The target is a DUF6878 domain-containing protein from Rhodobacterales.

Target sequence: MTNPQIDYAALAAEWRAERETSLKASREALVAQLRTLGISEVTAEYEGYGDSGNVEDVTVQPVEVKLPEALATEVGDFAWSLAYHHHPGFENNEGGYGTLTWDIAADSITLDHADRFVDCSHSYDEGL

Starting nanobody, numbered sequentially along its chain: QVQLVESVGGLVQPGDSLRLSCAASGPDFDRYSFAWFRQVPGKEREFVSHIGRRLTTQYADSVEGRFTISRDSAKRTVYLQMNTLAPEDTAAYYCAAKSRFASYVGDLEIYESWGQGTLVTVSS

Here is the predicted structure of the unmutated complex.
Amino acid sequence: MTNPQIDYAALAAEWRAERETSLKASREALVAQLRTLGISEVTAEYEGYGDSGNVEDVTVQPVEVKLPEALATEVGDFAWSLAYHHHPGFENNEGGYGTLTWDIAADSITLDHADRFVDCSHSYDEGL
Amino acid sequence: QVQLVESVGGLVQPGDSLRLSCAASGPDFDRYSFAWFRQVPGKEREFVSHIGRRLTTQYADSVEGRFTISRDSAKRTVYLQMNTLAPEDTAAYYCAAKSRFASYVGDLEIYESWGQGTLVTVSS
Repeated sequence: MTNPQIDYAALAAEWRAERETSLKASREALVAQLRTLGISEVTAEYEGYGDSGNVEDVTVQPVEVKLPEALATEVGDFAWSLAYHHHPGFENNEGGYGTLTWDIAADSITLDHADRFVDCSHSYDEGL
Repeated sequence: QVQLVESVGGLVQPGDSLRLSCAASGPDFDRYSFAWFRQVPGKEREFVSHIGRRLTTQYADSVEGRFTISRDSAKRTVYLQMNTLAPEDTAAYYCAAKSRFASYVGDLEIYESWGQGTLVTVSS
């Protein structure tokens, strides 16, 4: 008589794959809409701290193109979700921040991401 | 409530360079993004450049490749380096600051604070 063993590594891999599929679908839908508007590049700045965070700005090239607010929100949500997928929990504790750059013509994305951390300075005094 | 003060502009010749600075006083410099706008008398203010909190930059087509925006948190200052100046760059230049989310950085209404402006004249 044997008890089934739950393979948590396999479950985690399945969930990661499901997130990747969802992100890919969102990316395809967004790229189509952005191309319809004649946008060649999207930049999103983000920051997380204290278990919270937001996208600070969504900007585009050409700079004069005005994104509908709903689309700008969707792009921001995608940028956050992609950053979180690659850096899970980056918003916790000291947090992290970064920039998503998206070449819309090539459908190529770069994340320039930074995690914050606390370091200690040590000193020692003798002969007092 | 950041307060902004631009450096003195100048009179220069075509092809010259000029660097403007914008001193920001008040708390939380790092929570603001900044922009430069310019205005020719009788026309609307037009977008020149923007720099985000994460140092991403945007430029109007008319200045891209010639102008460079930068910021220095230690000095609480924003800069506009203007190279290869031409008579069409003659304008009053304004720095502006915002803390709100923007999907269009050239929208004048999203900027919370403005400098008084500084005149740059490029002789013909």

All structures and outcomes described here are computed predictions that no measurement has verified.

## Design 1: S103V+Y104D

Both substitutions are in the binder's CDR3, where S103 grazes target V58, V65, L67 and A72, and Y104 lies against target E64 and K66. With S103V+Y104D, predicted affinity worsens sharply, and the starting design is kept.

No reliable bound arrangement emerges, so there are no new contacts to inspect. Trading an aromatic ring for a negative charge beside target E64 is a plausible cause, but the valine may contribute too.

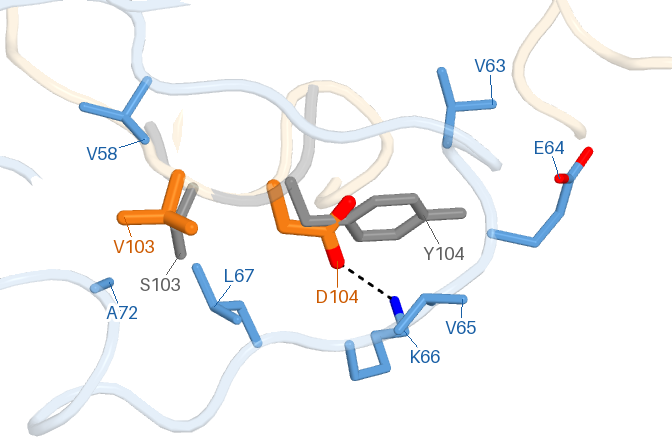
S103V+Y104D, with old side chains in gray, new ones in orange, and target residues, including V58, E64, K66 and L67, in blue. The close-ups each come from a single predicted structure, whose polar contacts are dashed; the text counts only contacts that most of the models share.

## Design 2: Q58N+S99T

Binder Q58, in CDR2, hydrogen-bonds to target T59 and rests against T59 and V63. S99, in CDR3, has no lasting contact. Here is what Q58N+S99T is predicted to do: it leaves affinity about unchanged. Neither substitution is kept.

The shorter N58 still touches target T59 and V63 but loses the hydrogen bond, and binder T56 loses contact with target T99. These interactions appear dispensable.

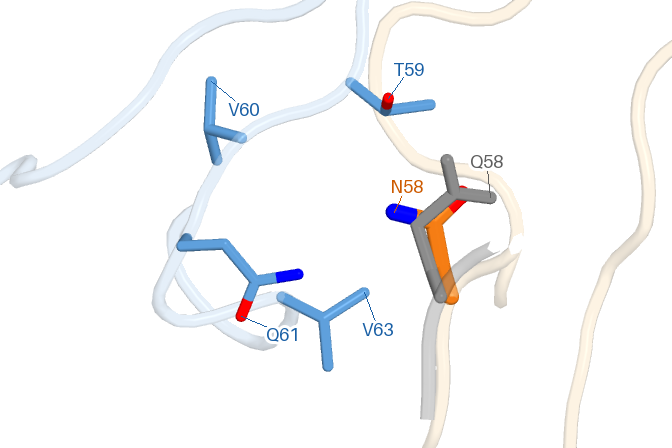
Q58N beside target T59, V60, Q61 and V63.

## Design 3: G52S

G52, in CDR2, only brushes target E45. Against the best design so far, the predicted binding outcome for G52S is a loss, and the design is set aside.

The serine hydrogen-bonds to target E45, but the backbones of binder R53, R54 and L55 stop doing so. The hydroxyl probably competes with the loop for this carboxylate, so the new bond may cost more than it supplies.

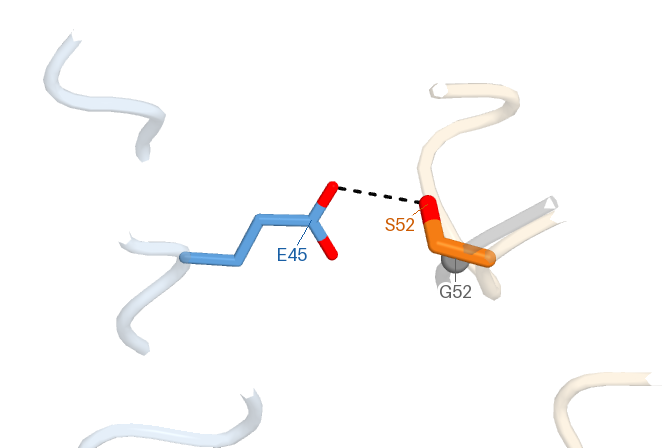
G52S beside target E45.

## Design 4: R53Y+R100K

R53, in CDR2, forms a salt bridge with target D57, leans on E56 and bonds through its backbone to E45. R100, in CDR3, just reaches target E56 and D57. With R53Y+R100K, modelled affinity is much worse, and the pair is dropped.

The binder can no longer be placed with confidence. Position 100 keeps its positive charge while position 53 loses it, which makes the missing salt bridge the likelier cause, although the substitutions are not tested separately.

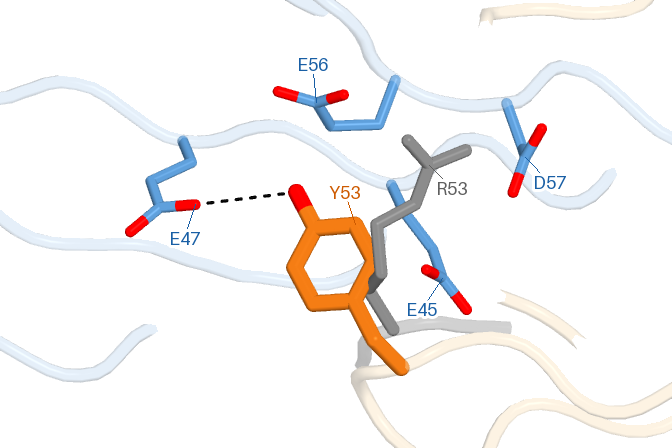
R53Y with target E45, E47, E56 and D57.

## Design 5: S103W

Binder S103 makes only glancing contact with target V58, V65, L67 and A72. What S103W does to this binder is lower its predicted affinity, so serine stays.

The tryptophan settles against E69 and A72 on a target helix, while binder L55 loses its backbone bond to target E45. So bulky a ring may shift the binder, but the contacts do not clearly explain the loss.

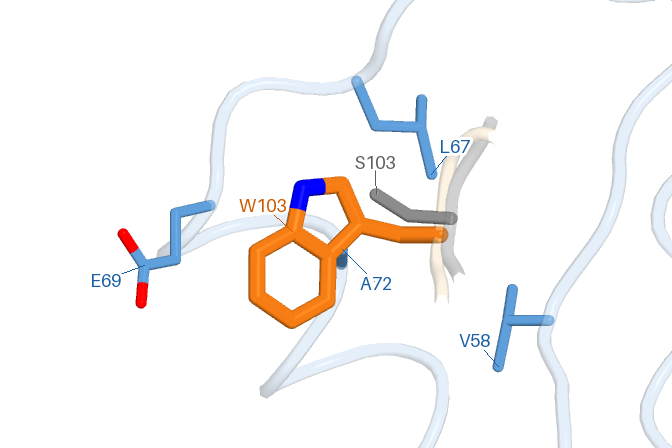
S103W with target V58, L67, E69 and A72.

## Design 6: L55Y

L55, in CDR2, hydrogen-bonds to target E45 through its backbone. Compared with the best design so far, the computed outcome for L55Y is a wash, and leucine is retained.

The tyrosine only skims target E45, without the backbone bond, and binder F101 loses contact with target E56. The side chain at position 55 seems to contribute little.

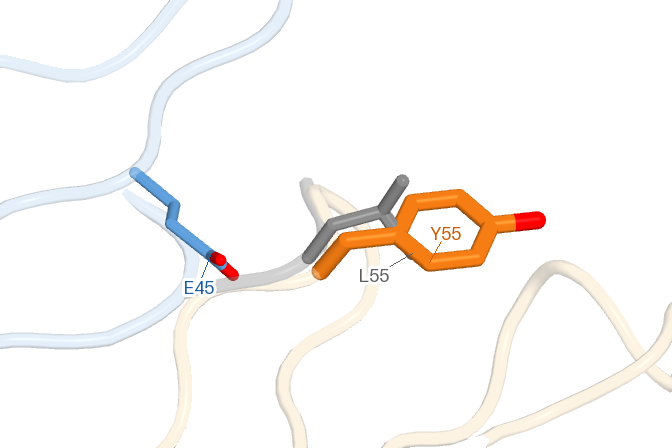
L55Y beside target E45.

## Design 7: A102K+S103D

In CDR3, the backbone of A102 hydrogen-bonds to target D57 and to the backbone of target V58. Binder S103 lightly touches target V58, V65, L67 and A72. With A102K+S103D, expected affinity falls steeply, so the starting design remains the best so far.

No dependable complex is predicted. Lysine may crowd the close approach of the backbones, and aspartate puts a charge beside a nonpolar patch. Either could be responsible.

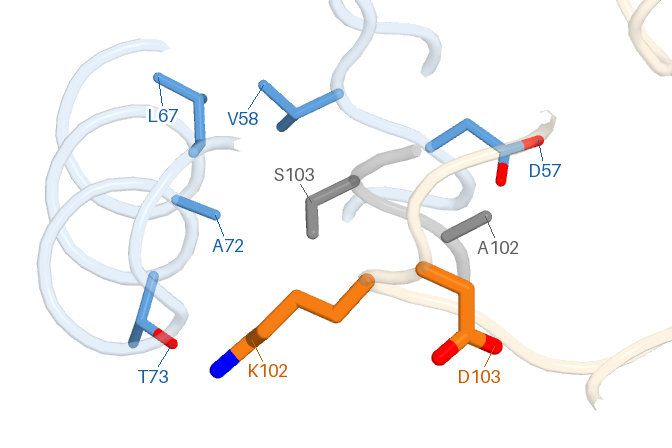
A102K+S103D laid onto the earlier design's pose, with target D57, V58, L67, A72 and T73.

## Design 8: G52S+K98Y

Binder G52 sits in marginal contact with target E45, and K98, in CDR3, forms a salt bridge with target D57. Here is what G52S+K98Y does: it raises predicted affinity. Both substitutions are carried forward.

Y98 hydrogen-bonds to target D57 and also lies against it, and binder Q58 gains a bond to the backbone of target V60. S52 again bonds to target E45 at the expense of the CDR2 backbone. Because G52S alone is unfavorable, the gain points to K98Y, whose ring probably adds a close fit while keeping a polar partner for the aspartate. Whether S52 helps alongside it is unknown.

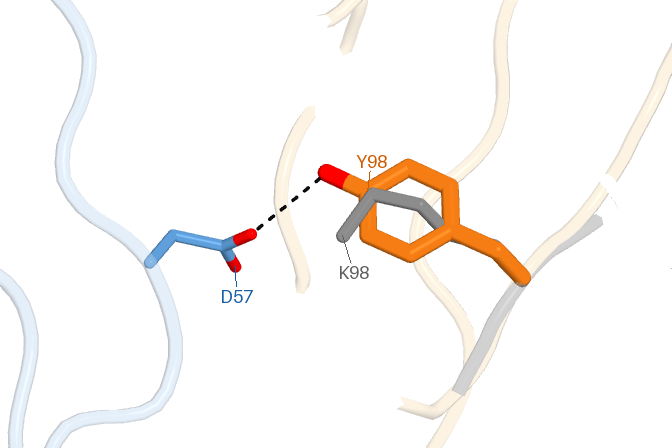
K98Y beside target D57.

## Design 9: Y98L

Binder Y98 both touches and hydrogen-bonds to target D57. With Y98L, predicted affinity worsens greatly, and tyrosine stays.

The binder has no trustworthy placement. Leucine offers bulk without a hydrogen-bond donor, so it may shield the target carboxylate from water and give nothing in return.

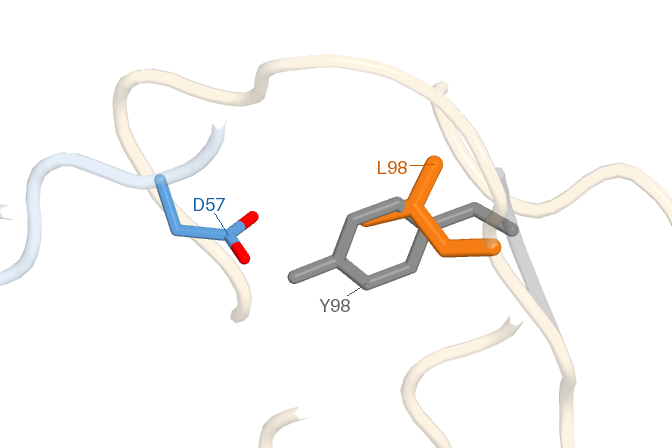
Y98L beside target D57.

## Design 10: R53N+T56H

In CDR2, R53 rests on target E56 and pairs with D57, while T56 touches target T43 and hydrogen-bonds to E45. What R53N+T56H does is cut modelled affinity severely, and neither substitution is kept.

No convincing bound structure results. Asparagine cannot replace the salt bridge, and histidine may fit poorly where the smaller threonine meets the target strand. As in design 4, R53 changes alongside another residue, so its importance is only an inference.

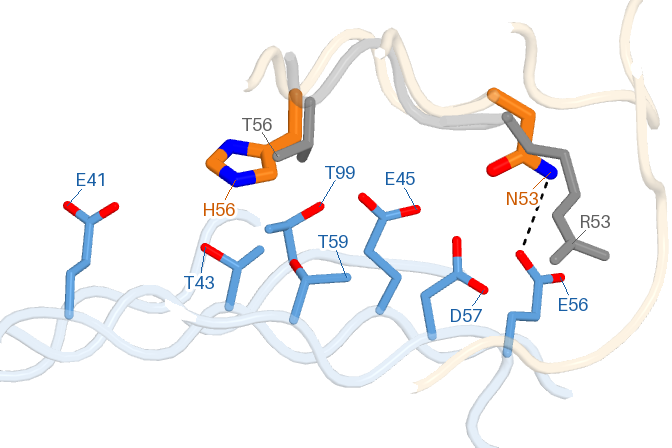
R53N+T56H with target T43, E45, E56 and D57.

## Design 11: S33G+F101V

S33, in CDR1, just reaches target D57, and F101, in CDR3, covers target V55, D57 and V58. Relative to the best design so far, the predicted outcome for S33G+F101V is a loss, and the pair is discarded.

G33 makes no persistent contact, V101 touches only target E56, and binder R53 no longer rests on that glutamate. Valine probably cannot span the strand as the ring does, though removing the serine may matter too.

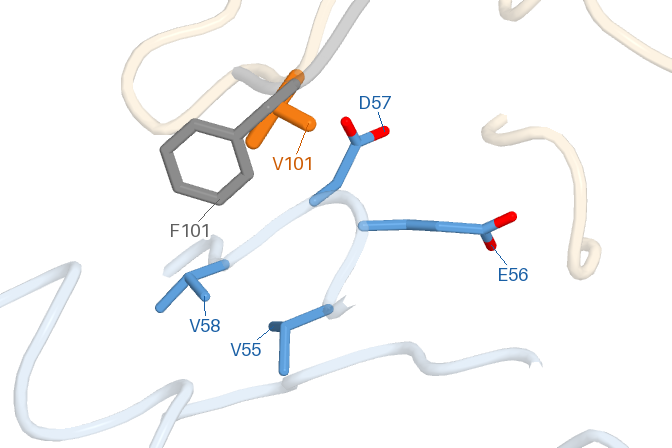
F101V with target V55, E56, D57 and V58.

## Design 12: Q58N+S103Y

Binder Q58 touches target T59 and V63 and bonds to the backbone of V60. Binder S103 grazes target V58 and A72. With Q58N+S103Y, predicted affinity improves, and this becomes the best design so far.

N58 hydrogen-bonds to target Q61 and stays against V63, while Y103 lies on target L67, E69 and A72. Binder R53 also gains a bond to the backbone of target E56. Tyrosine may suit this patch because it engages target L67, which tryptophan does not. Q58N is part of a neutral pair in design 2, but its contacts differ here, so neither substitution can take sole credit.

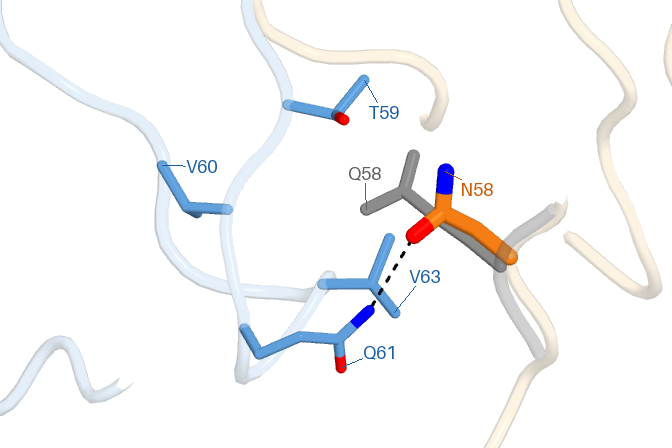
Q58N with target T59, V60, Q61 and V63.

## Design 13: G106L

G106, in CDR3, has no consistent contact with the target. Here is what G106L does: it raises computed affinity, and it is carried forward.

The leucine nestles against V63 and E64 in a target loop, and binder Y104 gains contact with target V65. A nonpolar side chain probably covers surface that glycine leaves unused, and it may also steady CDR3.

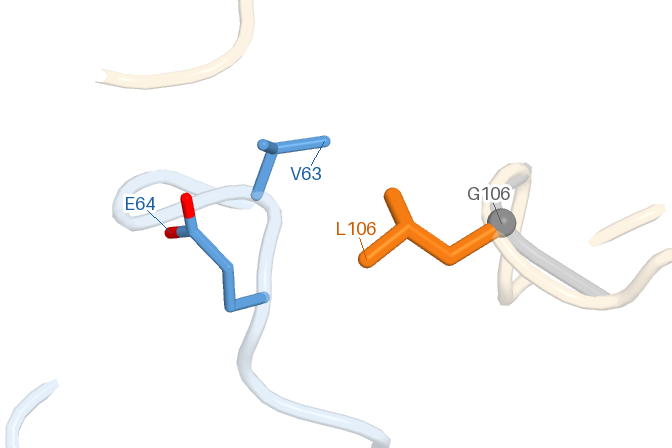
G106L with target V63 and E64.

## Design 14: N58T+Y104R

Binder N58 bonds to target Q61 and touches V63, while binder Y104 lies along target E64, V65 and K66. Against the best design so far, the expected outcome for N58T+Y104R is a large loss, and both are rejected.

T58 keeps only the contact with target V63. R104 hydrogen-bonds to the backbone of target L67 but gives up the ring's contacts. The new bond apparently cannot make up for what the two positions lose.

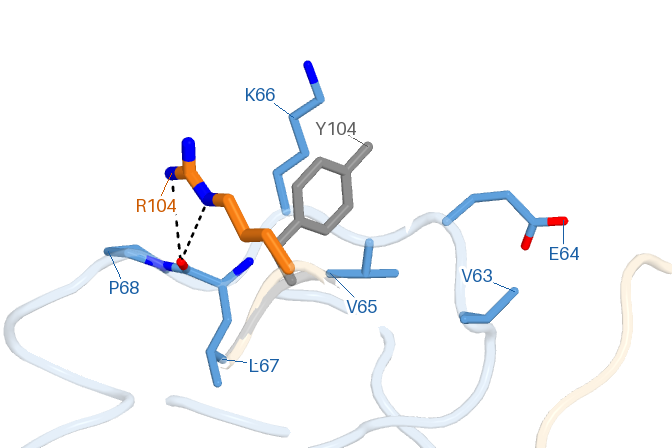
Y104R with target E64, V65, K66 and L67.

## Design 15: Y103L+Y104N

Binder Y103 covers target L67, E69 and A72, and its neighbor Y104 covers target E64, V65 and K66. With Y103L+Y104N, predicted affinity is far worse, so both tyrosines stay.

L103 touches target V58, E69 and A72. N104 touches target K66 and L67 and bonds to the latter's backbone. Elsewhere, the backbone of binder D61 gains a bond to target E64, and binder F101 loses contact with target D57. The smaller side chains probably cover this surface less fully than the rings, though their effects cannot be separated.

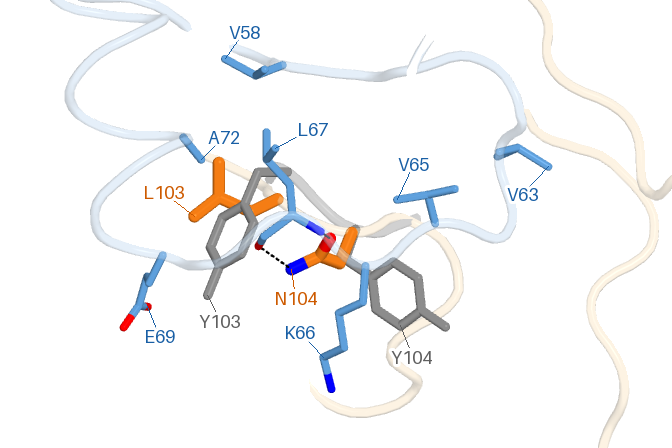
Y103L+Y104N with target V58, K66, L67, E69 and A72.

## Design 16: Y98G

Binder Y98 still lies against target D57 and hydrogen-bonds to it. What Y98G does is lower predicted affinity, and it is not adopted.

Glycine makes no lasting contact, and binder S33 loses a hydrogen bond it has by now formed with target D57, although binder R54 regains its backbone bond to target E45. The loss is milder than with leucine, perhaps because glycine leaves room for water around the carboxylate, but the two are tested in different backgrounds.

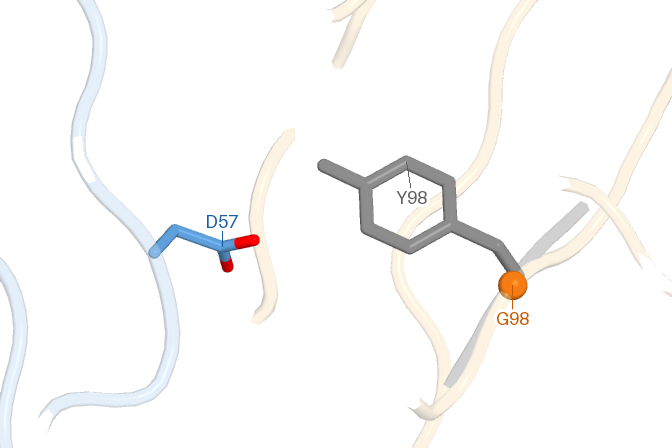
Y98G beside target D57.

## What this target wants

The overall best is design 13, carrying G52S+Q58N+K98Y+S103Y+G106L. It is predicted to bind far better than the starting nanobody, and its interface is modelled with confidence.

Final sequence: QVQLVESVGGLVQPGDSLRLSCAASGPDFDRYSFAWFRQVPGKEREFVSHISRRLTTNYADSVEGRFTISRDSAKRTVYLQMNTLAPEDTAAYYCAAYSRFAYYVLDLEIYESWGQGTLVTVSS

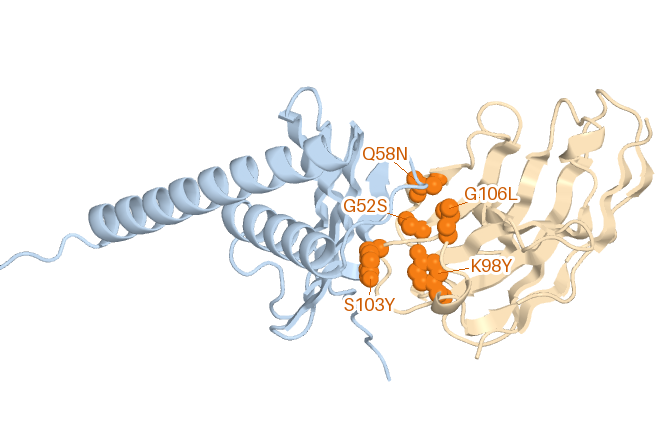
The whole final complex, with the target in pale blue, the binder in pale orange and the side chains that differ from the start as orange spheres.

Along the target's acidic strands, the predictions favor positive charges and hydrogen-bond donors. Target D57 is central, meeting binder R53, Y98 and S33, and tyrosine is the best residue tried at position 98. Binder R54 forms salt bridges with target E47 and E56, while binder S52 and T56 offer hydroxyls to target E45. Nearby, binder F101 lays its ring across target V55 to V58, and the small A102 pairs backbone to backbone with that stretch.

Over the target's adjoining loop and helix, the predictions favor broad contact, from tyrosines at binder positions 103 and 104 and leucine at 106, with framework F47 also resting on target V63. Binder position 58 accepts either amide side chain, and positions 55 and 99 appear to tolerate the substitutions tried.

The predictions argue against leucine or glycine at binder position 98, tryptophan at 103, and G52S on its own. Less directly, since the evidence comes from paired substitutions, they also argue against replacing R53, removing the rings of F101 or Y104, and placing charges at binder positions 102 and 103.